# Designing a minibinder against PagL

The target is lipid A 3-O-deacylase (PagL) from Alteromonadaceae.

Target sequence: MWLTRHKFLLVTLSLLIALYHAPVNAFNQMSVDVLKGEGEIAGARIGVAPWSPGDYHLPLLGKVVVTTEFSLTQLEASGAAPDLNGNAVFAITPVLRKPLGRLFSIPTEIEFGIGVGLLENRHFGQKDMGSKFQFEDRLGLRMQLTEGLAVSLRYMHYSNGGITESNPGLDFINVSLIYPL

Starting binder sequence: DDEEEAREEQREARKVYDELMGDGRNDELDRRFDEAFDAALEFRRLYKKVDEDDDESMLKVMLAYASASHLAFALKDGVYLHRLKEAAERRR

Predicted complex (target, then binder):
Amino acid sequence: MWLTRHKFLLVTLSLLIALYHAPVNAFNQMSVDVLKGEGEIAGARIGVAPWSPGDYHLPLLGKVVVTTEFSLTQLEASGAAPDLNGNAVFAITPVLRKPLGRLFSIPTEIEFGIGVGLLENRHFGQKDMGSKFQFEDRLGLRMQLTEGLAVSLRYMHYSNGGITESNPGLDFINVSLIYPL
Amino acid sequence: DDEEEAREEQREARKVYDELMGDGRNDELDRRFDEAFDAALEFRRLYKKVDEDDDESMLKVMLAYASASHLAFALKDGVYLHRLKEAAERRR
């Protein structure tokens, strides 16, 4: 377990470093998250936004900011068998942000996203996720604490959207430290 | 019939787009509309036939989703700015 986790972290860090050196990729944001799911599930996540944020105007919503996040998450299910106690997720999520003004004098935005993810394994803990393909939904608040640091608290949900009959889903609370660059 | 359904969907989407654009013509936004619609169709087509045991199939769906999302936002923003410009010119 300890050795497998360290090997996974080394591989995921190497992939992120390779993405950083890609000629068309510029990081506009980096993030590090902790996740706590139902039961004995917990995780850590690293995210990057390789594209500049877009300012868009949408019907009914008005002005929003969109940041597309690429992320790699390691999930752990305590108490599961060793071959079912870990799972990695690579995800691409467009995140729509709507400024809400200031909360406690801190610029605050609501976050909403519907992305897509690829699980390393379709079986994890006590669940058959039905598919490695999952939608990643998020809803949360982002507070810009300083010019170079934001924090976000999110509800997150994975579901395969009914591709298969087995679609139990996963729910998380996610706390993210976000470094705009 | 999937292709017929797609053509009907394109006509309906084009109708909404044309209504939002009004009498103004914008060749770049017309191109963005075509690209965004084609990307949305490609995502749907790949999603409907995704092979859960094929990582390449899964990755193609993910990349198609990202492309479609990006193009949809760029189109909607362009249409909104066009409508804002038309409204400002009516006030002149």

All structures and changes in binding described here are computed predictions, with no measurement to confirm them.

## Trial 1: Y47F+A66S

Binder Tyr47, in helix 2, rests against target Phe133, Phe135 and Ile163, while Ala66, in helix 3, grazes target Ile92. What follows from removing a hydroxyl at 47 and adding one at 66?

Prediction: The variant ranks worse than the start and has no reliable pose. The tyrosine hydroxyl may matter, or serine may suit its nonpolar neighbor poorly.

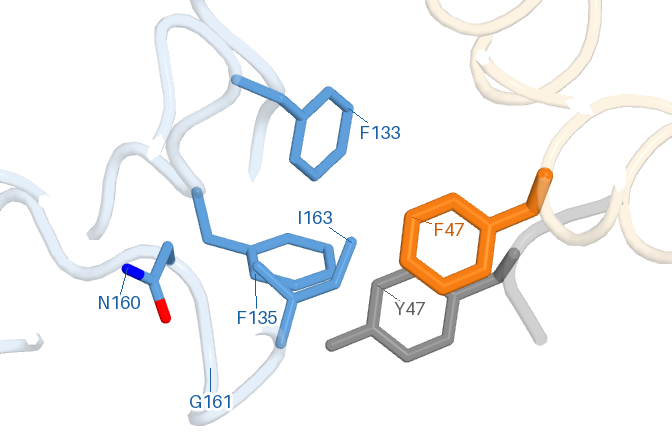
Y47F, with the old side chain gray, the new one orange and target residues, including Phe133, Phe135 and Asn160, blue. In every panel, a dashed line is a polar contact in that particular model; the description keeps to bonds found in a majority of the models.

## Trial 2: Y47D+S69P

Binder Tyr47 covers a hydrophobic patch, and Ser69 just reaches target Pro94. How do aspartate and proline fare in their places?

Prediction: They rank far worse, and the binder cannot be placed with confidence. A charge beside the target's phenylalanines and a proline within helix 3 are both plausible causes.

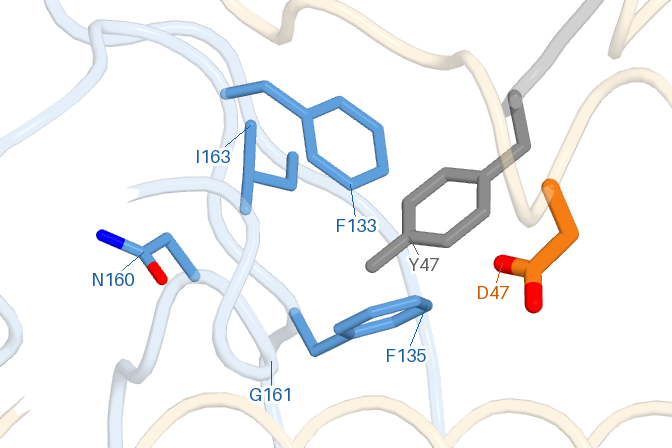
Y47D laid onto the earlier pose, near target Phe133, Phe135 and Ile163.

## Trial 3: Y65M+Y80H

Binder Tyr65 lies across target Pro94, Ile114, Gly115 and Val116, hydrogen-bonding to the Ile114 backbone. Binder Tyr80 meets target His57. What happens when both tyrosines are replaced?

Prediction: The design ranks far worse, with no dependable pose. Methionine lacks the flat ring and hydroxyl that seem to suit this strand surface, though Y80H may contribute.

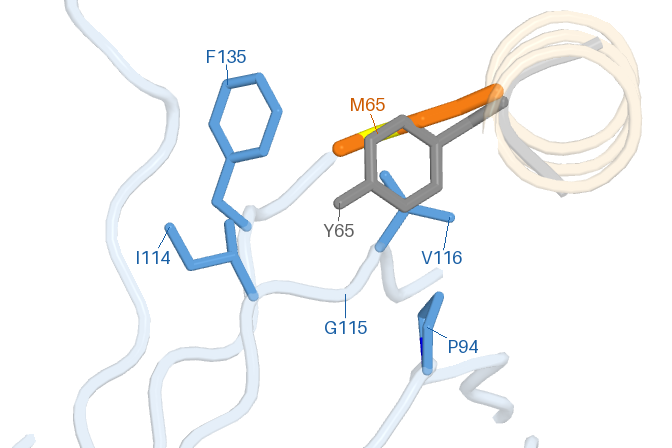
Y65M laid onto the earlier pose, beside target Pro94, Ile114, Gly115 and Val116.

## Trial 4: E52D+F73L

Glu52, in a binder loop, forms a salt bridge with target Arg122. Binder Phe73 contacts target Tyr56, Leu58 and Val66. What do smaller side chains do here?

Prediction: The pair ranks better and becomes the best design so far. Asp52 hydrogen-bonds to target Ser131 and Lys132, and Leu73 keeps phenylalanine's partners. Binder His70 gains a hydrogen bond to target Thr68, while Asp55 loses its salt bridge to target Lys132. A more closely seated loop may explain the gain, but neither substitution is tested alone.

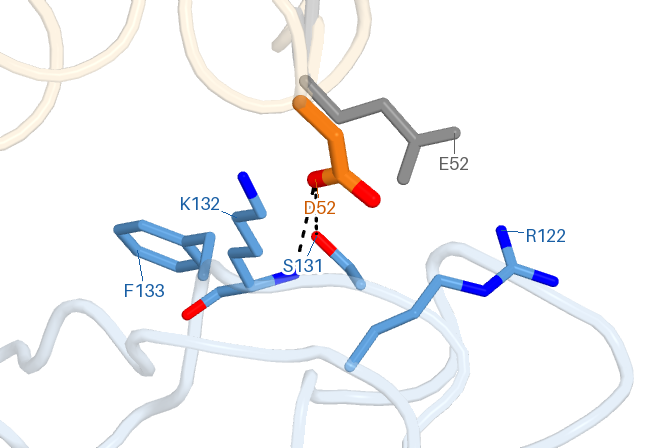
E52D, with the old binder laid onto the new pose, near target Arg122, Ser131 and Lys132.

## Trial 5: D52Y

Binder Asp52 now hydrogen-bonds to target Ser131 and Lys132. How does tyrosine compare?

Prediction: This substitution alone ranks far worse, and no reliable pose emerges. A bulky, neutral ring probably cannot reproduce aspartate's close polar contacts.

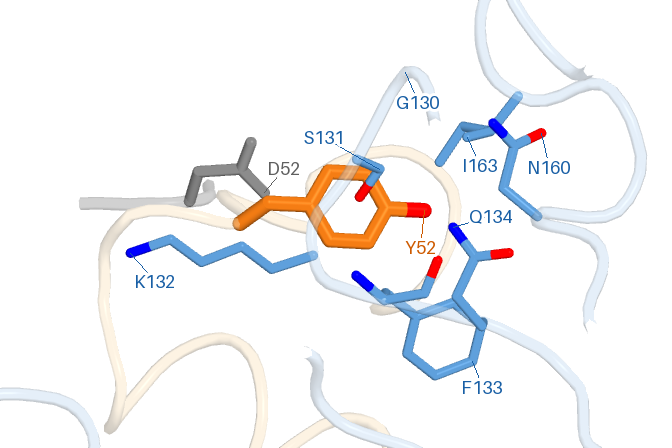
D52Y laid onto the earlier pose, beside target Ser131, Lys132 and Phe133.

## Trial 6: Y47M+Y80W

Besides covering its hydrophobic patch, binder Tyr47 hydrogen-bonds to the backbone of target Asn160. Binder Tyr80 leans on target His57. Do methionine and tryptophan help or hurt?

Prediction: Together they rank worse. Met47 retains only target Phe133, and binder Phe43 loses target Phe135. Trp80 adds target Pro59, but the losses around position 47 seem to outweigh it.

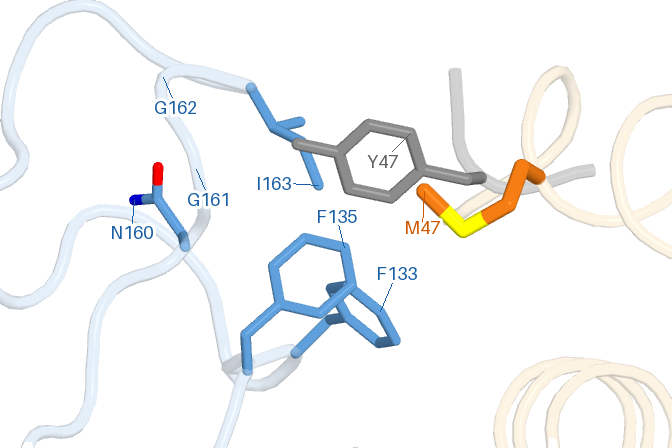
Y47M beside target Phe133, Phe135, Asn160 and Ile163.

## Trial 7: V61A+K76L

In binder helix 3, Val61 touches target Phe133 and Lys76 touches target Leu58. What comes of trimming the first and making the second nonpolar?

Prediction: The result ranks better, and both substitutions are carried forward. Ala61 still meets Phe133. Leu76 contacts target Leu58 and Pro59, and binder Leu20 also reaches Pro59, although Asp52 loses its hydrogen bond to target Ser131. Leucine plausibly suits this greasy patch more than lysine does, but V61A may share the credit.

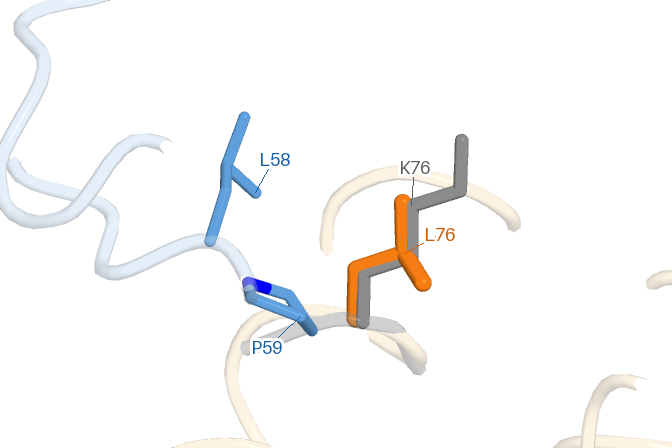
K76L beside target Leu58 and Pro59.

## Trial 8: F43V+L73F

Binder Phe43, in helix 2, sits against target Phe133 and Phe135, and Leu73 against target Tyr56, Leu58 and Val66. What if position 43 gives up a ring and 73 regains one?

Prediction: This combination ranks worse. Val43 makes no lasting target contact, and Phe73 finds no new partners. Contacts elsewhere are both gained and lost, but the missing aromatic packing at 43 is a likely cost.

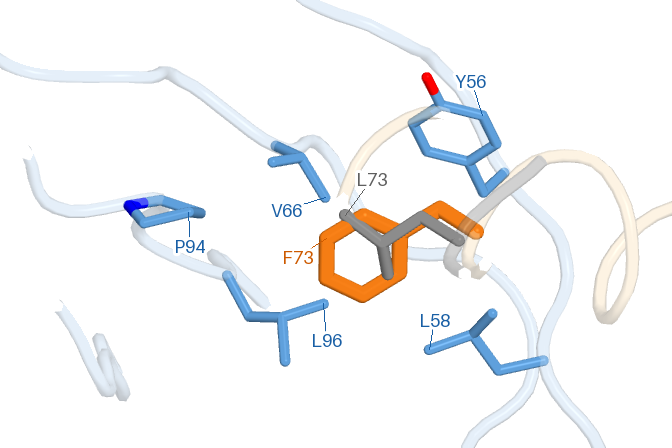
L73F among target Tyr56, Leu58 and Val66.

## Trial 9: D52E+L73F

In the best design so far, Asp52 pairs with target Arg122 and lies against Ser131 and Lys132, hydrogen-bonding to the latter. Binder Leu73 meets target Tyr56, Leu58 and Val66. How do the starting residues fare here?

Prediction: Restoring them ranks far worse. Glu52 keeps the salt bridge but leaves Ser131 and Lys132, while Phe73 has the same partners as leucine. This suggests that the loop's close fit matters beyond its charge.

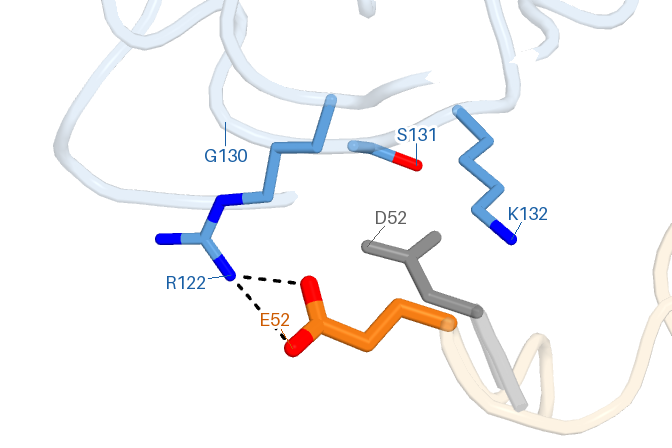
D52E near target Arg122, Ser131 and Lys132.

## Trial 10: M58I

Binder Met58, early in helix 3, nestles among target Leu118, Lys132 and Phe133. What does a branched side chain change?

Prediction: Isoleucine ranks better, giving a new best design so far. It keeps the same partners, while binder Asp55 gains target Leu118 and a salt bridge to Lys132, and binder Leu59 gains target Phe90. The more compact, less flexible side chain may help this end of the helix settle.

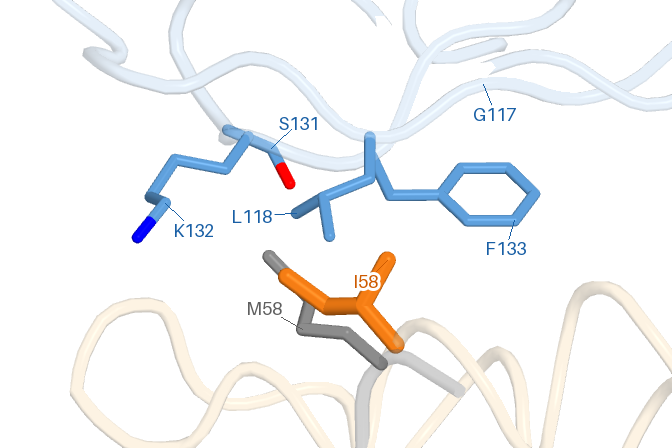
M58I among target Leu118, Lys132 and Phe133.

## Trial 11: D55L+A74P

Binder Asp55 touches target Leu118 and pairs with Lys132, while binder Ala74 brushes target Tyr56. What do leucine and proline do at these helix 3 sites?

Prediction: The variant ranks worse. Leu55 turns to target Lys7 and Val11, and Pro74 rests on Tyr56, but binder Leu59 and Leu73 both lose contacts. Proline may distort the middle of the helix, though its effect cannot be separated from that of D55L.

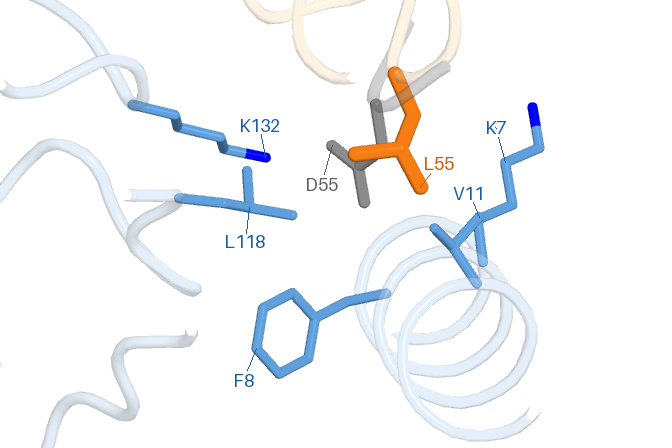
D55L with target Lys7, Val11, Leu118 and Lys132.

## Trial 12: I58W+A74E

Binder Ile58 contacts target Leu118, Lys132 and Phe133, and Ala74 sits at the edge of target Tyr56. How does enlarging both turn out?

Prediction: It ranks far worse. Trp58 loses Lys132, and nearby binder Asp52 and Asp55 lose contacts too, while Glu74 stays peripheral. Tryptophan probably crowds the site, although the added charge could also count.

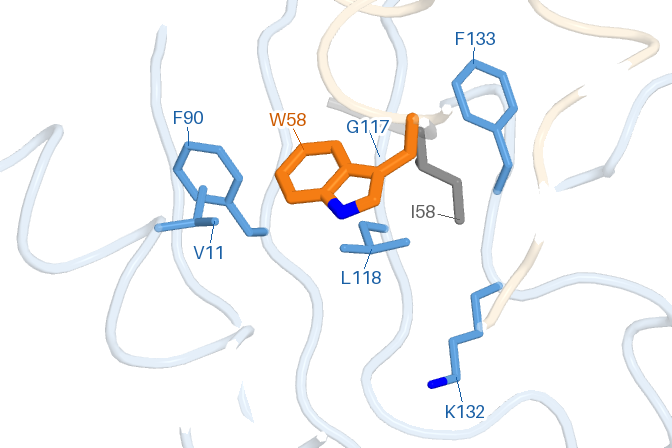
I58W among target Leu118, Lys132 and Phe133.

## Trial 13: D52W+S69L

Binder Asp52 engages target Arg122, Ser131 and Lys132, while Ser69 skims target Pro94. What happens when both become hydrophobic?

Prediction: The design ranks worse. Trp52 moves to target Phe133 and Ile163, and Leu69 settles on Pro94, but binder Phe43 loses both target phenylalanines and Tyr47 loses target Phe135. The new packing apparently fails to repay the lost polar and aromatic contacts.

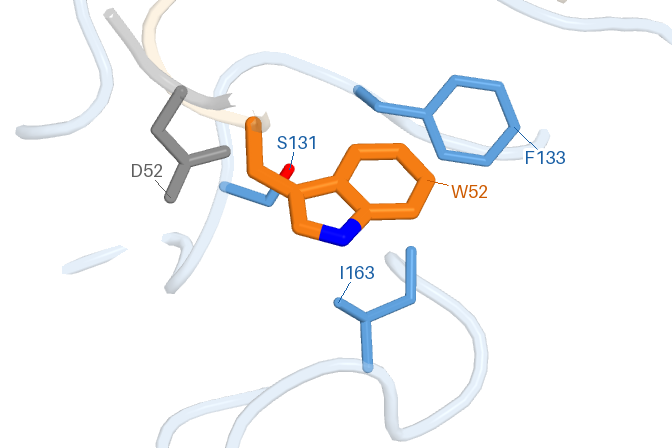
D52W, with the old binder laid onto the new pose, near target Ser131, Phe133 and Ile163.

## Trial 14: Y47E+L63M

Binder Tyr47 spans target Phe133, Phe135 and Ile163 and bonds to the Asn160 backbone. Binder Leu63 hardly reaches target Ile92. How do glutamate and methionine compare?

Prediction: They rank worse. Glu47 loses Phe135 and the hydrogen bond, while Met63 remains marginal. Every variant lacking Tyr47 has fallen behind, suggesting that ring and hydroxyl both matter, though each carries a second substitution.

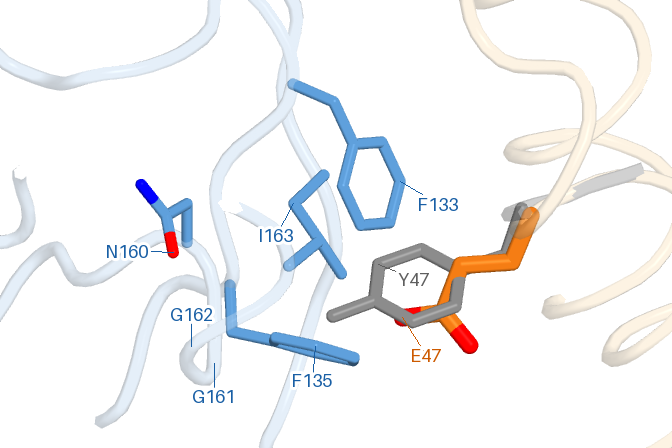
Y47E beside target Phe133, Phe135, Asn160 and Ile163.

## Trial 15: D55N+L59P

Binder Asp55 contacts target Leu118 and Lys132, and Leu59 contacts target Leu15, Phe90 and Leu118. What is the effect of a neutral amide and a proline?

Prediction: The variant ranks about the same and is not carried forward. Neither new residue holds a target contact, and binder Asp52 loses its salt bridge to target Arg122. The contacts do not explain this tolerance; perhaps they contribute little, and proline is easier to accommodate near a helix's start.

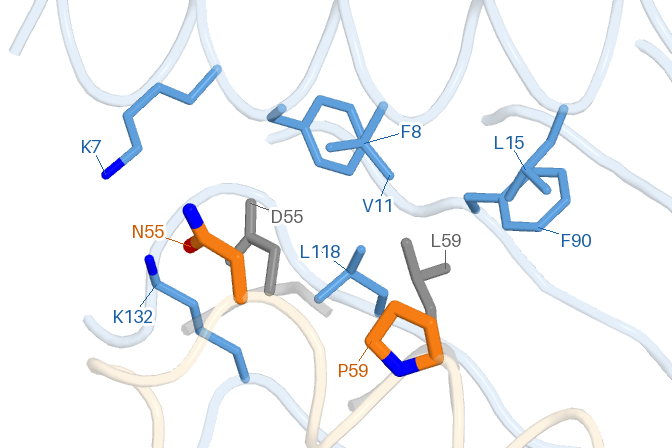
D55N+L59P with target Leu15, Phe90, Leu118 and Lys132.

## Trial 16: M62I+A66F

Binder Met62 stretches over target Phe90, Ala91, Ile92, Val116, Gly117, Leu118 and Phe133, while Ala66 grazes target Ile92. What do branching at 62 and a ring at 66 bring?

Prediction: The pair ranks worse. Ile62 keeps only Ile92, Val116 and Phe133, although Phe66 reaches target Trp51 and Thr68. Methionine's length and flexibility probably suit this broad surface.

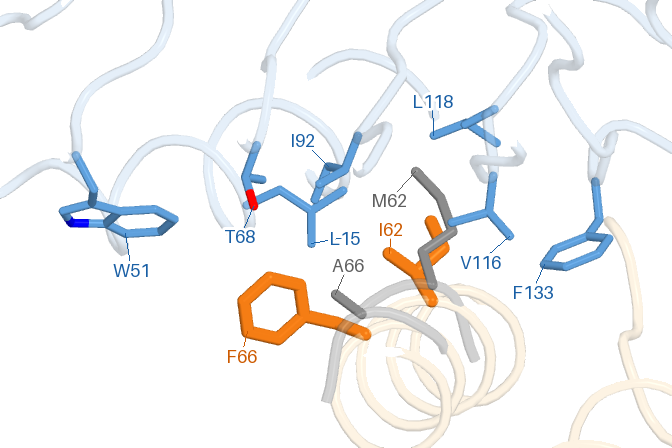
M62I+A66F with target Trp51, Thr68, Ile92, Val116 and Phe133.

## Trial 17: L59M+L73A

Binder Leu59 meets target Leu15, Phe90 and Leu118, and Leu73 meets target Tyr56, Leu58 and Val66. What if the first is lengthened and the second shortened?

Prediction: This design ranks worse. Met59 trades Leu15 for target Val11, whereas Ala73 retains only Tyr56. Lost packing at 73 is the likelier cause.

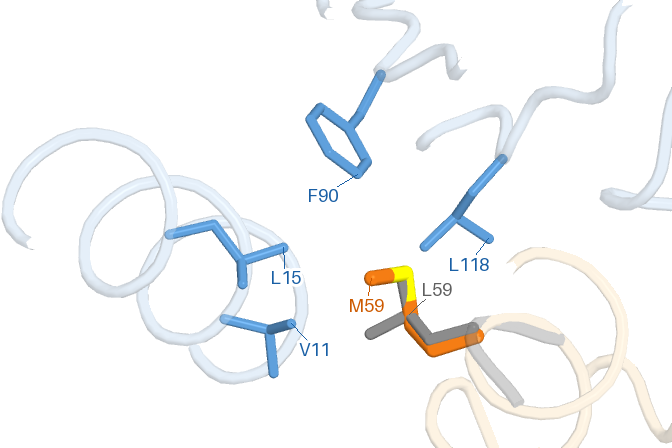
L59M among target Val11, Leu15, Phe90 and Leu118.

## Trial 18: R83Q

Binder Arg83, late in helix 3, has no persistent target contact. How does glutamine fare?

Prediction: It ranks about the same, so the best design so far stands. Gln83 only brushes target Pro59, consistent with a position outside the main interface.

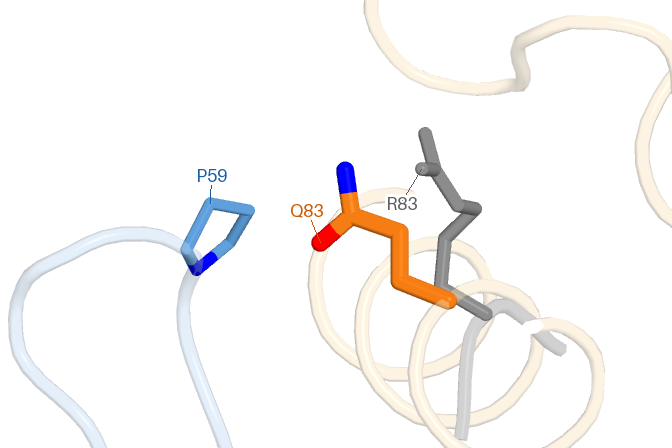
R83Q near target Pro59.

## The final design

The overall best comes from trial 10 and carries E52D+M58I+V61A+F73L+K76L. It ranks far better than the start, and its interface is predicted with confidence.

Final sequence: DDEEEAREEQREARKVYDELMGDGRNDELDRRFDEAFDAALEFRRLYKKVDDDDDESILKAMLAYASASHLALALLDGVYLHRLKEAAERRR

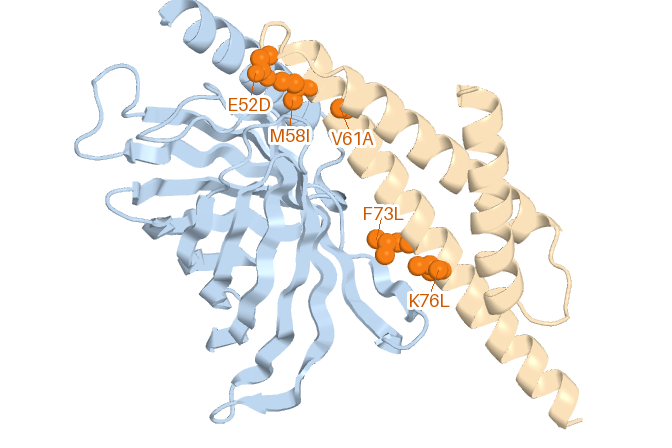
The final complex, with the target pale blue, the binder pale orange and side chains that differ from the start as orange spheres.

## What PagL wants from a binder

The predictions favor broad hydrophobic packing supported by hydrogen bonds to the target's backbone. Aromatic binder residues Phe43 and Tyr47 cover target Phe133 and Phe135, with the tyrosine also bonding to target Asn160. On helix 3, a flexible Met62 and a flat, hydrogen-bonding Tyr65 lie across the target's strands. In the binder loop, a short, acidic Asp52 fits against target Ser131 and Lys132.

Medium-sized aliphatic residues are favored toward both ends of the interface: binder Ile58 by target Leu118 and Phe133, and binder Leu73 and Leu76 around target Leu58. Of these preferences, only those at 52 and 58 are supported by single substitutions.

The predictions disfavor designs with bulky rings at 52 or 58, small side chains at 43 or 73, replacements for Tyr47, Met62 or Tyr65, or proline in the middle of helix 3. Binder positions 55, 59 and 83 appear more forgiving.